# Designing a minibinder against Deferribacter YbeY

The target is the endoribonuclease YbeY from Deferribacter, or possibly one domain of it. The site spans a helix, several strands and their neighbouring loops, and the binder is a helical, 79-residue miniprotein. All structures and binding effects here come from computation, not experiment.

Target sequence: MSNKIKLNILINKKNPVQVSDDFFYKVSELVFEQINYPLSEAEISLLLTNSEEIKILNKNFRDKDYPTDVLSFPMNDECLEDSILGDIVINLDKVEEYSKENDIPYERELAFLYIHGLLHLLGYDHEINEEEEKIMFDLQEDILKKAINQGVCG

Starting binder: MSERERREEMRTRFLGLLRIMPDPGLIARLAVKEAIEEGDREALEFVRRTYEAHRERPELIDFYVEKVMDRLERKLEEL

Predicted structure:
């Protein structure tokens, strides 16, 4: 049996993004492969937005009145009960800003934030302790490296 | 804060966000998630009734919202 996963991403583009929808599917597949995702299906909601909109969400759901770069809203708490993983919200203004300030490809920064958000939906959390922090960041680095090597991002 | 006060705060925040957010589908999904986390039957039934009342809005009716509502129904059965 192949390890194919039926993935559905509901992509809501409030702002223009410099990648096709297929970009997110390819990155998600790398994430699922890396962690040996255990289900046969996955559903993700992705909101590609701007600083003004993400600030509203950050204030109302995190009590932080500033624009952040990514927010994740997991549907599963400690274990994967079903294929509905949750929502990822990415601030495309921050992707562009960080890309320019650090001279890195736009697609690489976008992939980094998406990987970060998706790992959170899958139950990884870098704020628990140093061991969990290392696990999550090592995964992010490995997955991003694969994405670069496969030409998914630059 | 009493459970009634908490439910009223959640309702007010949910309805307020629906007026100002350009993606009311996201807000609906977050309200369901929050009601599930509360584990309170009355909160869950409020969210269900609110969703059903706005069901004809296209941005609230998609495969992801329906699956999230299925999870809400399962949680209600557990209570």
């Amino acid at each position: 049996m192949s390890n194919k996963i039926k993935l559905n991403i509901l992509i809501n583009k409030k702002n223009p993004v410099q990648v096709s929808d297929d970009f997110f599917y390819k990155v998600s597949e790398l994430v699922f492969e890396q962690i040996n995702y255990p289900l046969s299906e996955a559903e993700i909601s992705l909101l590609l937005t701007n600083s003004e909109e993400i600030k509203i969400l950050n204030k109302n759901f995190r009590d932080k009145d500033y624009p952040t770069d990514v927010l994740s809203f997991p549907m599963n708490d400690e274990c994967l009960e079903d294929s509905i993983l949750g929502d990822i919200v990415i601030n495309l203004d921050k992707v562009e800003e960080y890309s320019k300030e650090n001279d890195i490809p736009y697609e690489r920064e976008l992939a980094f934030l998406y990987i970060h958000g998706l790992l959170h939906l899958l139950g990884y959390d870098h704020e628990i302790n140093e061991e969990e922090e290392k696990i999550m960041f090592d995964l992010q680095e490995d997955i991003l490296k694969k994405a670069i090597n496969q030409g998914v991002c630059g | 804060m009493s459970e009634r006060e908490r439910r009223e705060e959640m309702r007010t925040r949910f309805l307020g966000l629906l007026r100002i957010m350009p993606d009311p589908g996201l807000i609906a999904r977050l309200a369901v998630k929050e009601a599930i986390e509360e584990g309170d039957r009355e909160a869950l039934e409020f969210v269900r009734r609110t969703y059903e009342a706005h069901r004809e809005r296209p941005e609230l009716i998609d495969f992801y919202v329906e699956k999230v509502m299925d999870r809400l129904e399962r949680k209600l059965e557990e209570l």

The target offers hydrophobic side chains (Leu57, Phe61, Phe73, Met75, Ile84) among acidic ones (Glu43, Asp77, Glu81, Asp82, Asp87). Each round mutates the template, meaning the best binder so far.

## Round 1: K33R

Basically, K33R pushes predicted binding nowhere. In binder helix 2, Lys33 packs against the target's Pro74 and Met75 and hydrogen-bonds to the Pro74 backbone. Arginine adds a bond to the Met75 backbone and a salt bridge to Asp77, but these bring no clear benefit, so the template stays.

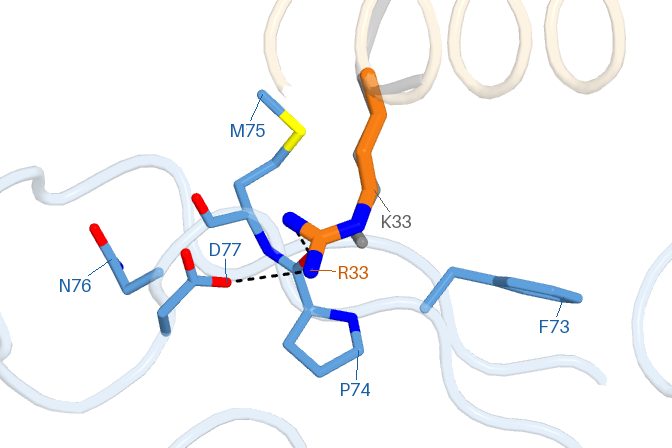
K33R near the target's Pro74, Met75 and Asp77, with the old side chain gray, the new one orange and target residues blue. Each close-up shows one of several predicted models, with close polar atoms joined by dashes; the discussion ignores those that don't recur across predictions.

## Round 2: K33R, E37R, F63W, R71K

Predicted binding after these mutations improves. Binder Glu37 sat near the target's Asp77, like charge against like, whereas Arg37 forms a salt bridge with it. Arg33 now also reaches target Phe73.

In helix 4, Trp63 keeps phenylalanine's contacts with target Asn8 and Glu43 and extends to Ile9 and Leu10. Lys71 trades a hydrogen bond to the target's Met75 backbone for salt bridges with Glu81 and Asp82. Better charge matching and broader packing probably contribute, though no single mutation can take the credit. All four enter the template.

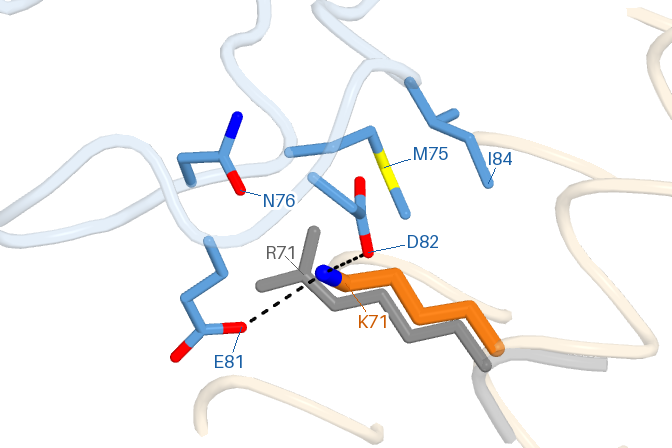
R71K beside the target's Met75, Glu81 and Asp82.

## Round 3: R13F, R29F, L30I, E34D

This set appears to impair binding severely, and the model cannot place the binder reliably. Binder Arg13 bonded to the target's Asn60 backbone, and Arg29 to Ser45 and Asp87, which phenylalanines cannot do. L30I and E34D also reshape side chains facing target Phe61. The causes cannot be separated, and the set is dropped.

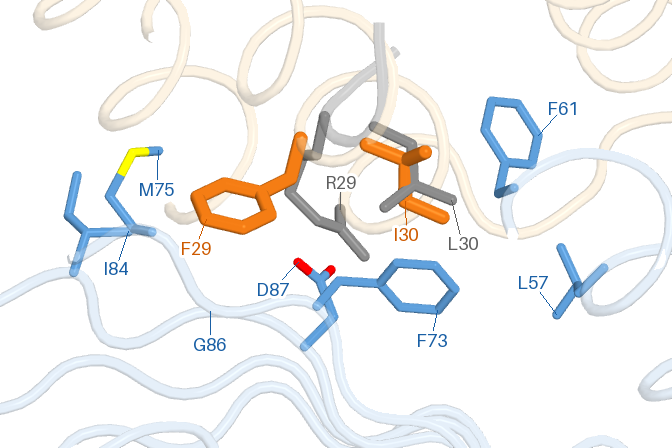
R29F and L30I with the target's Phe61, Phe73 and Asp87.

## Round 4: F14Q, D23E

Upon these mutations, the complex is predicted to form less readily. Phe14 in binder helix 1 lay against target Phe61, and glutamine gives up that aromatic contact. Loop residue Glu23 retains aspartate's hydrogen bond to target Asn12, so F14Q is the likelier cause. Neither is kept.

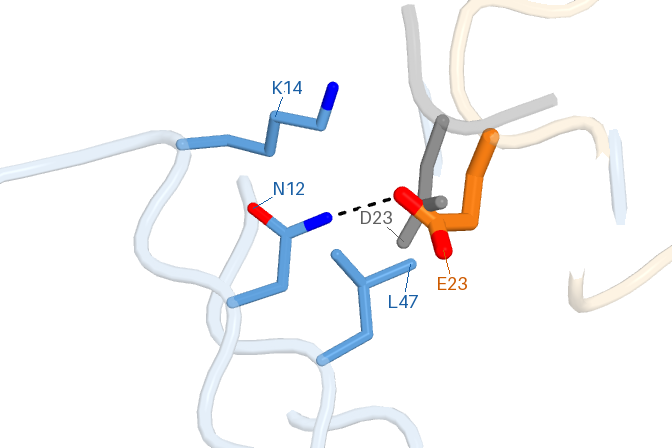
D23E near the target's Asn12 and Lys14.

## Round 5: R57E

Basically, R57E leaves predicted binding where it is. This binder loop position makes no lasting target contact with either charge. A salt bridge from binder Lys75 to target Glu81 disappears at no evident cost. The template is unchanged.

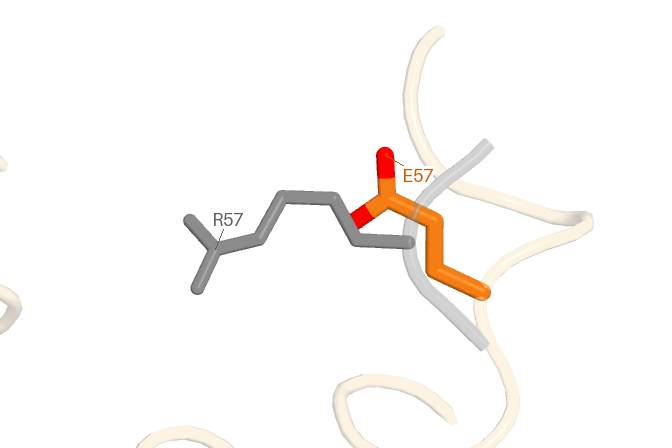
R57E, with no target residue close enough to draw.

## Round 6: P22F, R37K, D62P, R74K

Modelled binding after this set deteriorates sharply, leaving no dependable complex. Binder Pro22 nestled against target Lys14 and Glu53, while Asp62 only grazed Leu10. Arg37 and Arg74 paired with target Asp77 and Asp82. Lysines preserve those charges, so removing one loop proline and introducing another may be the bigger disruption. The set is discarded.

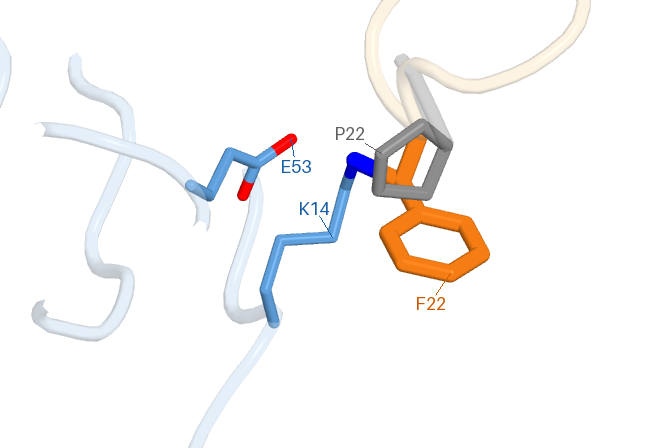
P22F beside the target's Lys14 and Glu53.

## Round 7: D62N

D62N appears to have no effect on predicted binding. The neutral asparagine sits more snugly against target Leu10, while binder Lys71 and Lys75 lose their bridges to target Glu81. These changes may cancel or simply matter little. Asp62 stays.

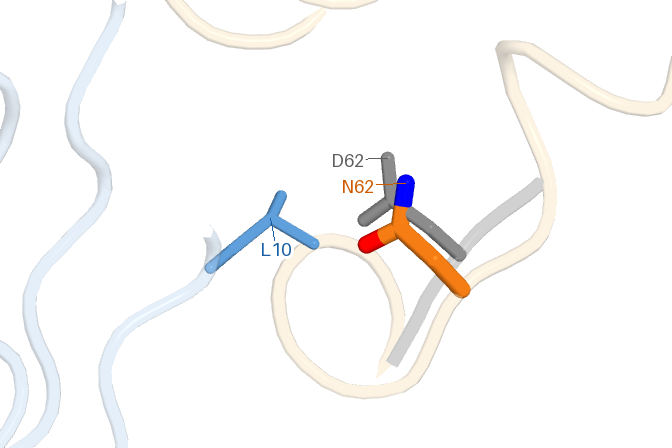
D62N next to the target's Leu10.

## Round 8: R37N, K67N

Upon this pair, the complex is expected to form far less readily, and no trustworthy arrangement emerges. Binder Arg37 paired with target Asp77, and Lys67 lay against Glu43 and Ile84. Asparagines are shorter and uncharged, which plausibly suits this acidic surface poorly. Both are rejected.

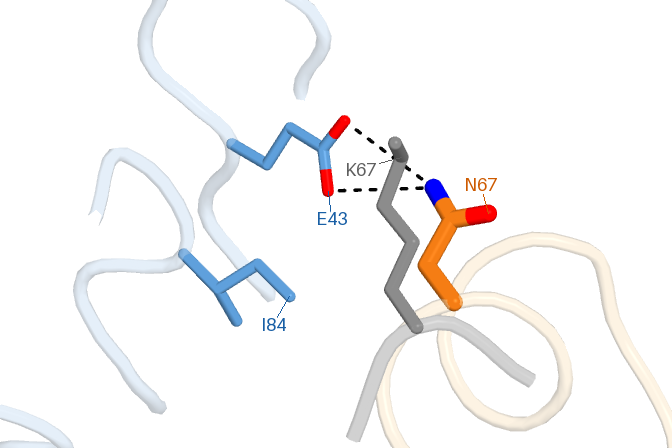
K67N near the target's Glu43 and Ile84.

## Round 9: G16N, E38A

Basically, these mutations push computed binding upward. Neither binder position holds a target contact before or after, although Lys71 gains packing against target Ile84. Replacing a glycine in helix 1 and removing a negative charge from helix 2 could help indirectly, but that is inference. Both carry forward.

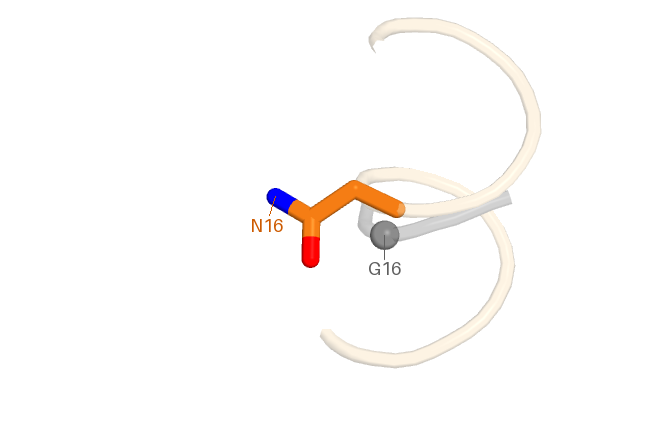
G16N, with no target residue within drawing range.

## Round 10: E34D, K67S

Predicted binding after this pair deteriorates. The shorter binder Asp34 only skims target Phe61, where glutamate rested against it. Ser67 touches target Ile84 but loses lysine's salt bridge to Glu43. Binder Arg33 and Lys71 also shed contacts. Reach seems to matter, and the template keeps its longer side chains.

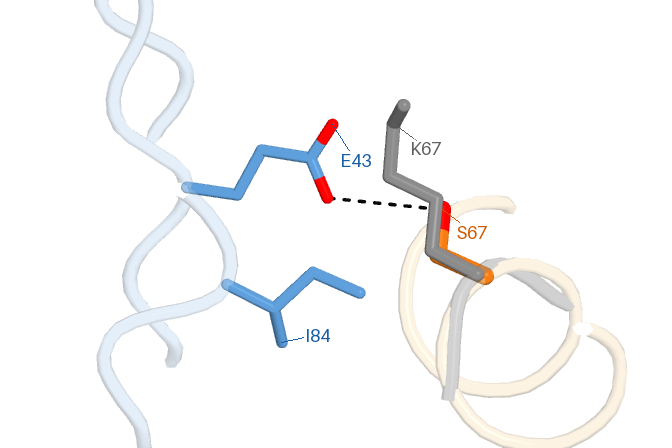
K67S with the target's Glu43 and Ile84.

## Round 11: E3R, A31H

This pair appears to improve binding in the model. In binder helix 2, Ala31 made no lasting contact, whereas the histidine ring reaches target Phe61. Position 3 stays off the interface, though its new positive charge might suit the acidic target. Binder Asp62 also settles against target Leu10. Both mutations join the template, their separate contributions unknown.

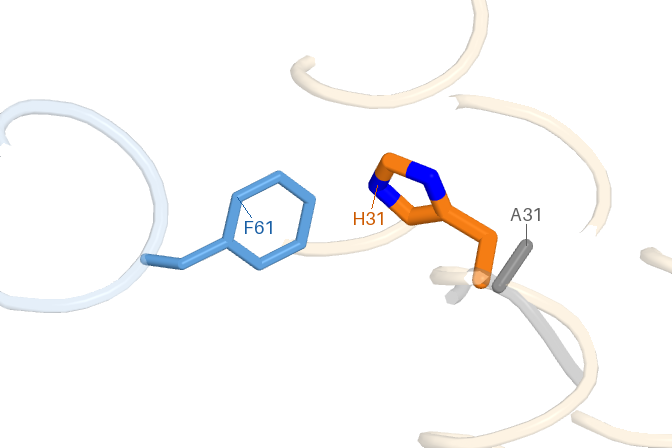
A31H beside the target's Phe61.

## Round 12: R13Y, L30M, R33Q, Y64A

Upon these mutations, the complex is predicted to form far less readily, with no convincing placement. Binder Tyr64 spread across the target's Leu10, Glu43, Ile44, Ser45 and Ile84 and bonded to the Gly86 backbone, a role alanine cannot fill. The other mutations alter residues facing target Asn60, Phe61 and the Phe73 to Met75 stretch, so the blame may be shared. None is kept.

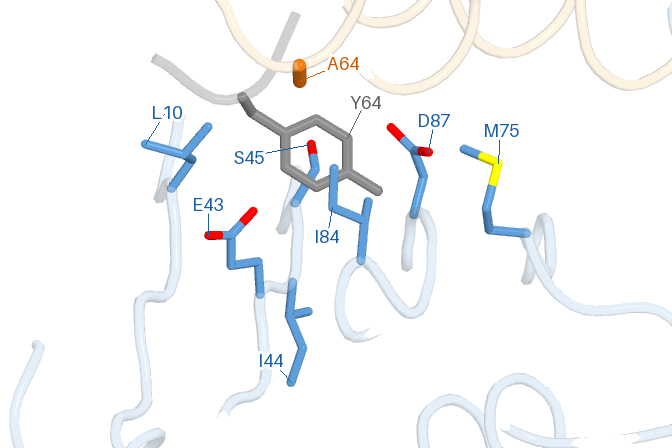
Y64A amid the target's Leu10, Glu43, Ser45 and Ile84.

## Round 13: L30F, Y64F

Basically, this pair pushes predicted binding steeply downward. Binder Phe30 still meets target Phe61 and Phe73, as leucine did. Phe64 keeps most of tyrosine's packing but loses target Leu10 and, lacking the hydroxyl, the bond to Gly86. That loss, crowding at position 30, or both could be responsible. The template stands.

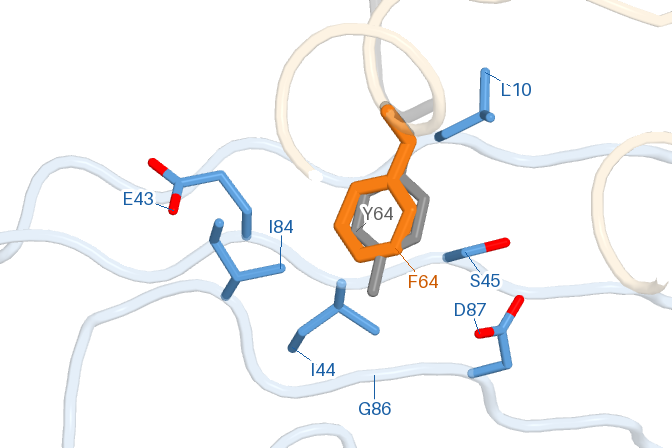
Y64F with the target's Leu10, Ser45 and Gly86.

## Round 14: W63Y

Computed binding after W63Y deteriorates. Binder Trp63 lay across target Asn8, Ile9, Leu10 and Glu43, and tyrosine only brushes them. This isolated change suggests that the broad indole ring suits the strand surface better. Trp63 is retained.

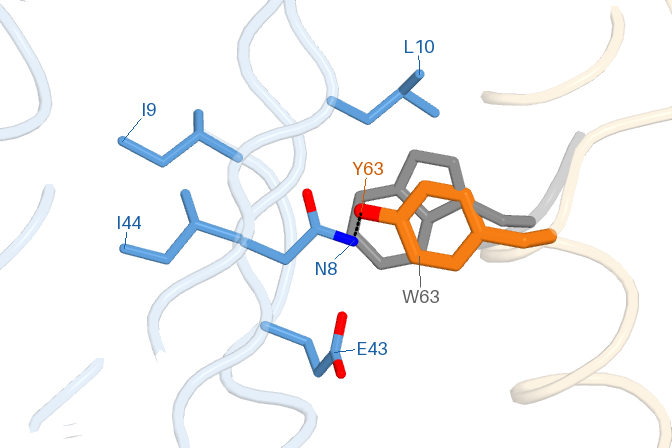
W63Y against the target's Asn8, Ile9, Leu10 and Glu43.

## Round 15: L26W

L26W appears to impair modelled binding badly. Leu26 in binder helix 2 fitted against target Leu57 and Asp87, while tryptophan leaves Leu57 for Leu47 and Val89. The adjacent binder loop loses its hydrogen bonds from Pro22 to target Lys14 and from Asp23 to Asn12. The bulky ring probably displaces that loop, and Leu26 stays.

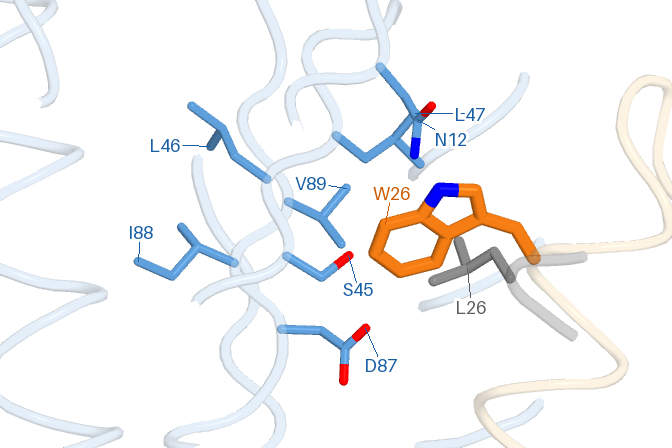
L26W near the target's Leu47, Asp87 and Val89.

## Round 16: M10F

Upon M10F, the complex is predicted to form more readily. Neither side chain at this position in binder helix 1 keeps a hold on the target, so the contacts do not explain the gain. Firmer packing within the binder is one possibility. Phe10 enters the template.

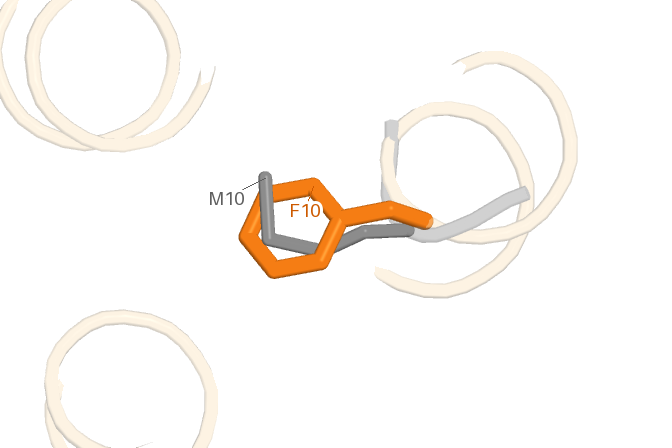
M10F, with no target residue near enough to show.

## Round 17: L26A, Y64H

Basically, this pair sends predicted binding far downward, and the binder finds no reliable position. Alanine probably leaves a gap where binder Leu26 met target Leu57. Histidine is shorter than Tyr64 and may miss both its broad packing and its bond to target Gly86. Neither is adopted.

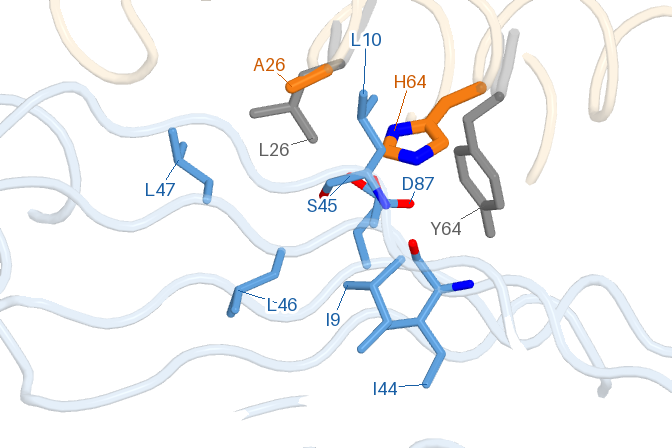
Y64H and L26A laid onto the earlier design's pose, near the target's Leu10, Ser45, Leu47 and Asp87.

## The resulting design

The best design is the round 16 template, carrying E3R, M10F, G16N, A31H, K33R, E37R, E38A, F63W and R71K. Its predicted binding is far better than the starting binder's, with a confidently modelled interface.

Final binder: MSRRERREEFRTRFLNLLRIMPDPGLIARLHVREAIRAGDREALEFVRRTYEAHRERPELIDWYVEKVMDKLERKLEEL

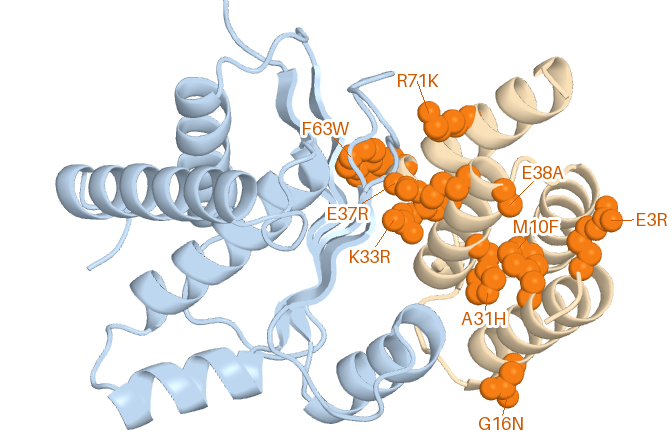
The final complex, with the target pale blue, the binder pale orange and the mutated side chains as orange spheres.

## What this target wants

On the target's strands, the predictions favor large aromatics: binder Trp63 across Asn8 to Leu10, and Tyr64 with its hydroxyl available to the Gly86 backbone. Around target Leu57, Phe61 and Phe73, they favor fitted hydrophobic packing from binder Leu17, Met21, Leu26 and Leu30, with His31 alongside.

The acidic residues are best matched by long, positive side chains. Binder Arg29 meets target Asp87, Arg37 meets Asp77, Lys67 lies against Glu43, and Lys71 and Arg74 pair with Asp82. Individual salt bridges can still be dispensable, as those to Glu81 seem to be, and positions away from the interface can matter.

The predictions argue against tryptophan at binder position 26 and tyrosine at 63. More tentatively, since these changes came in combinations, avoid replacing Tyr64, Leu30 or Phe14, moving loop prolines, or putting short, neutral residues opposite the target's acids.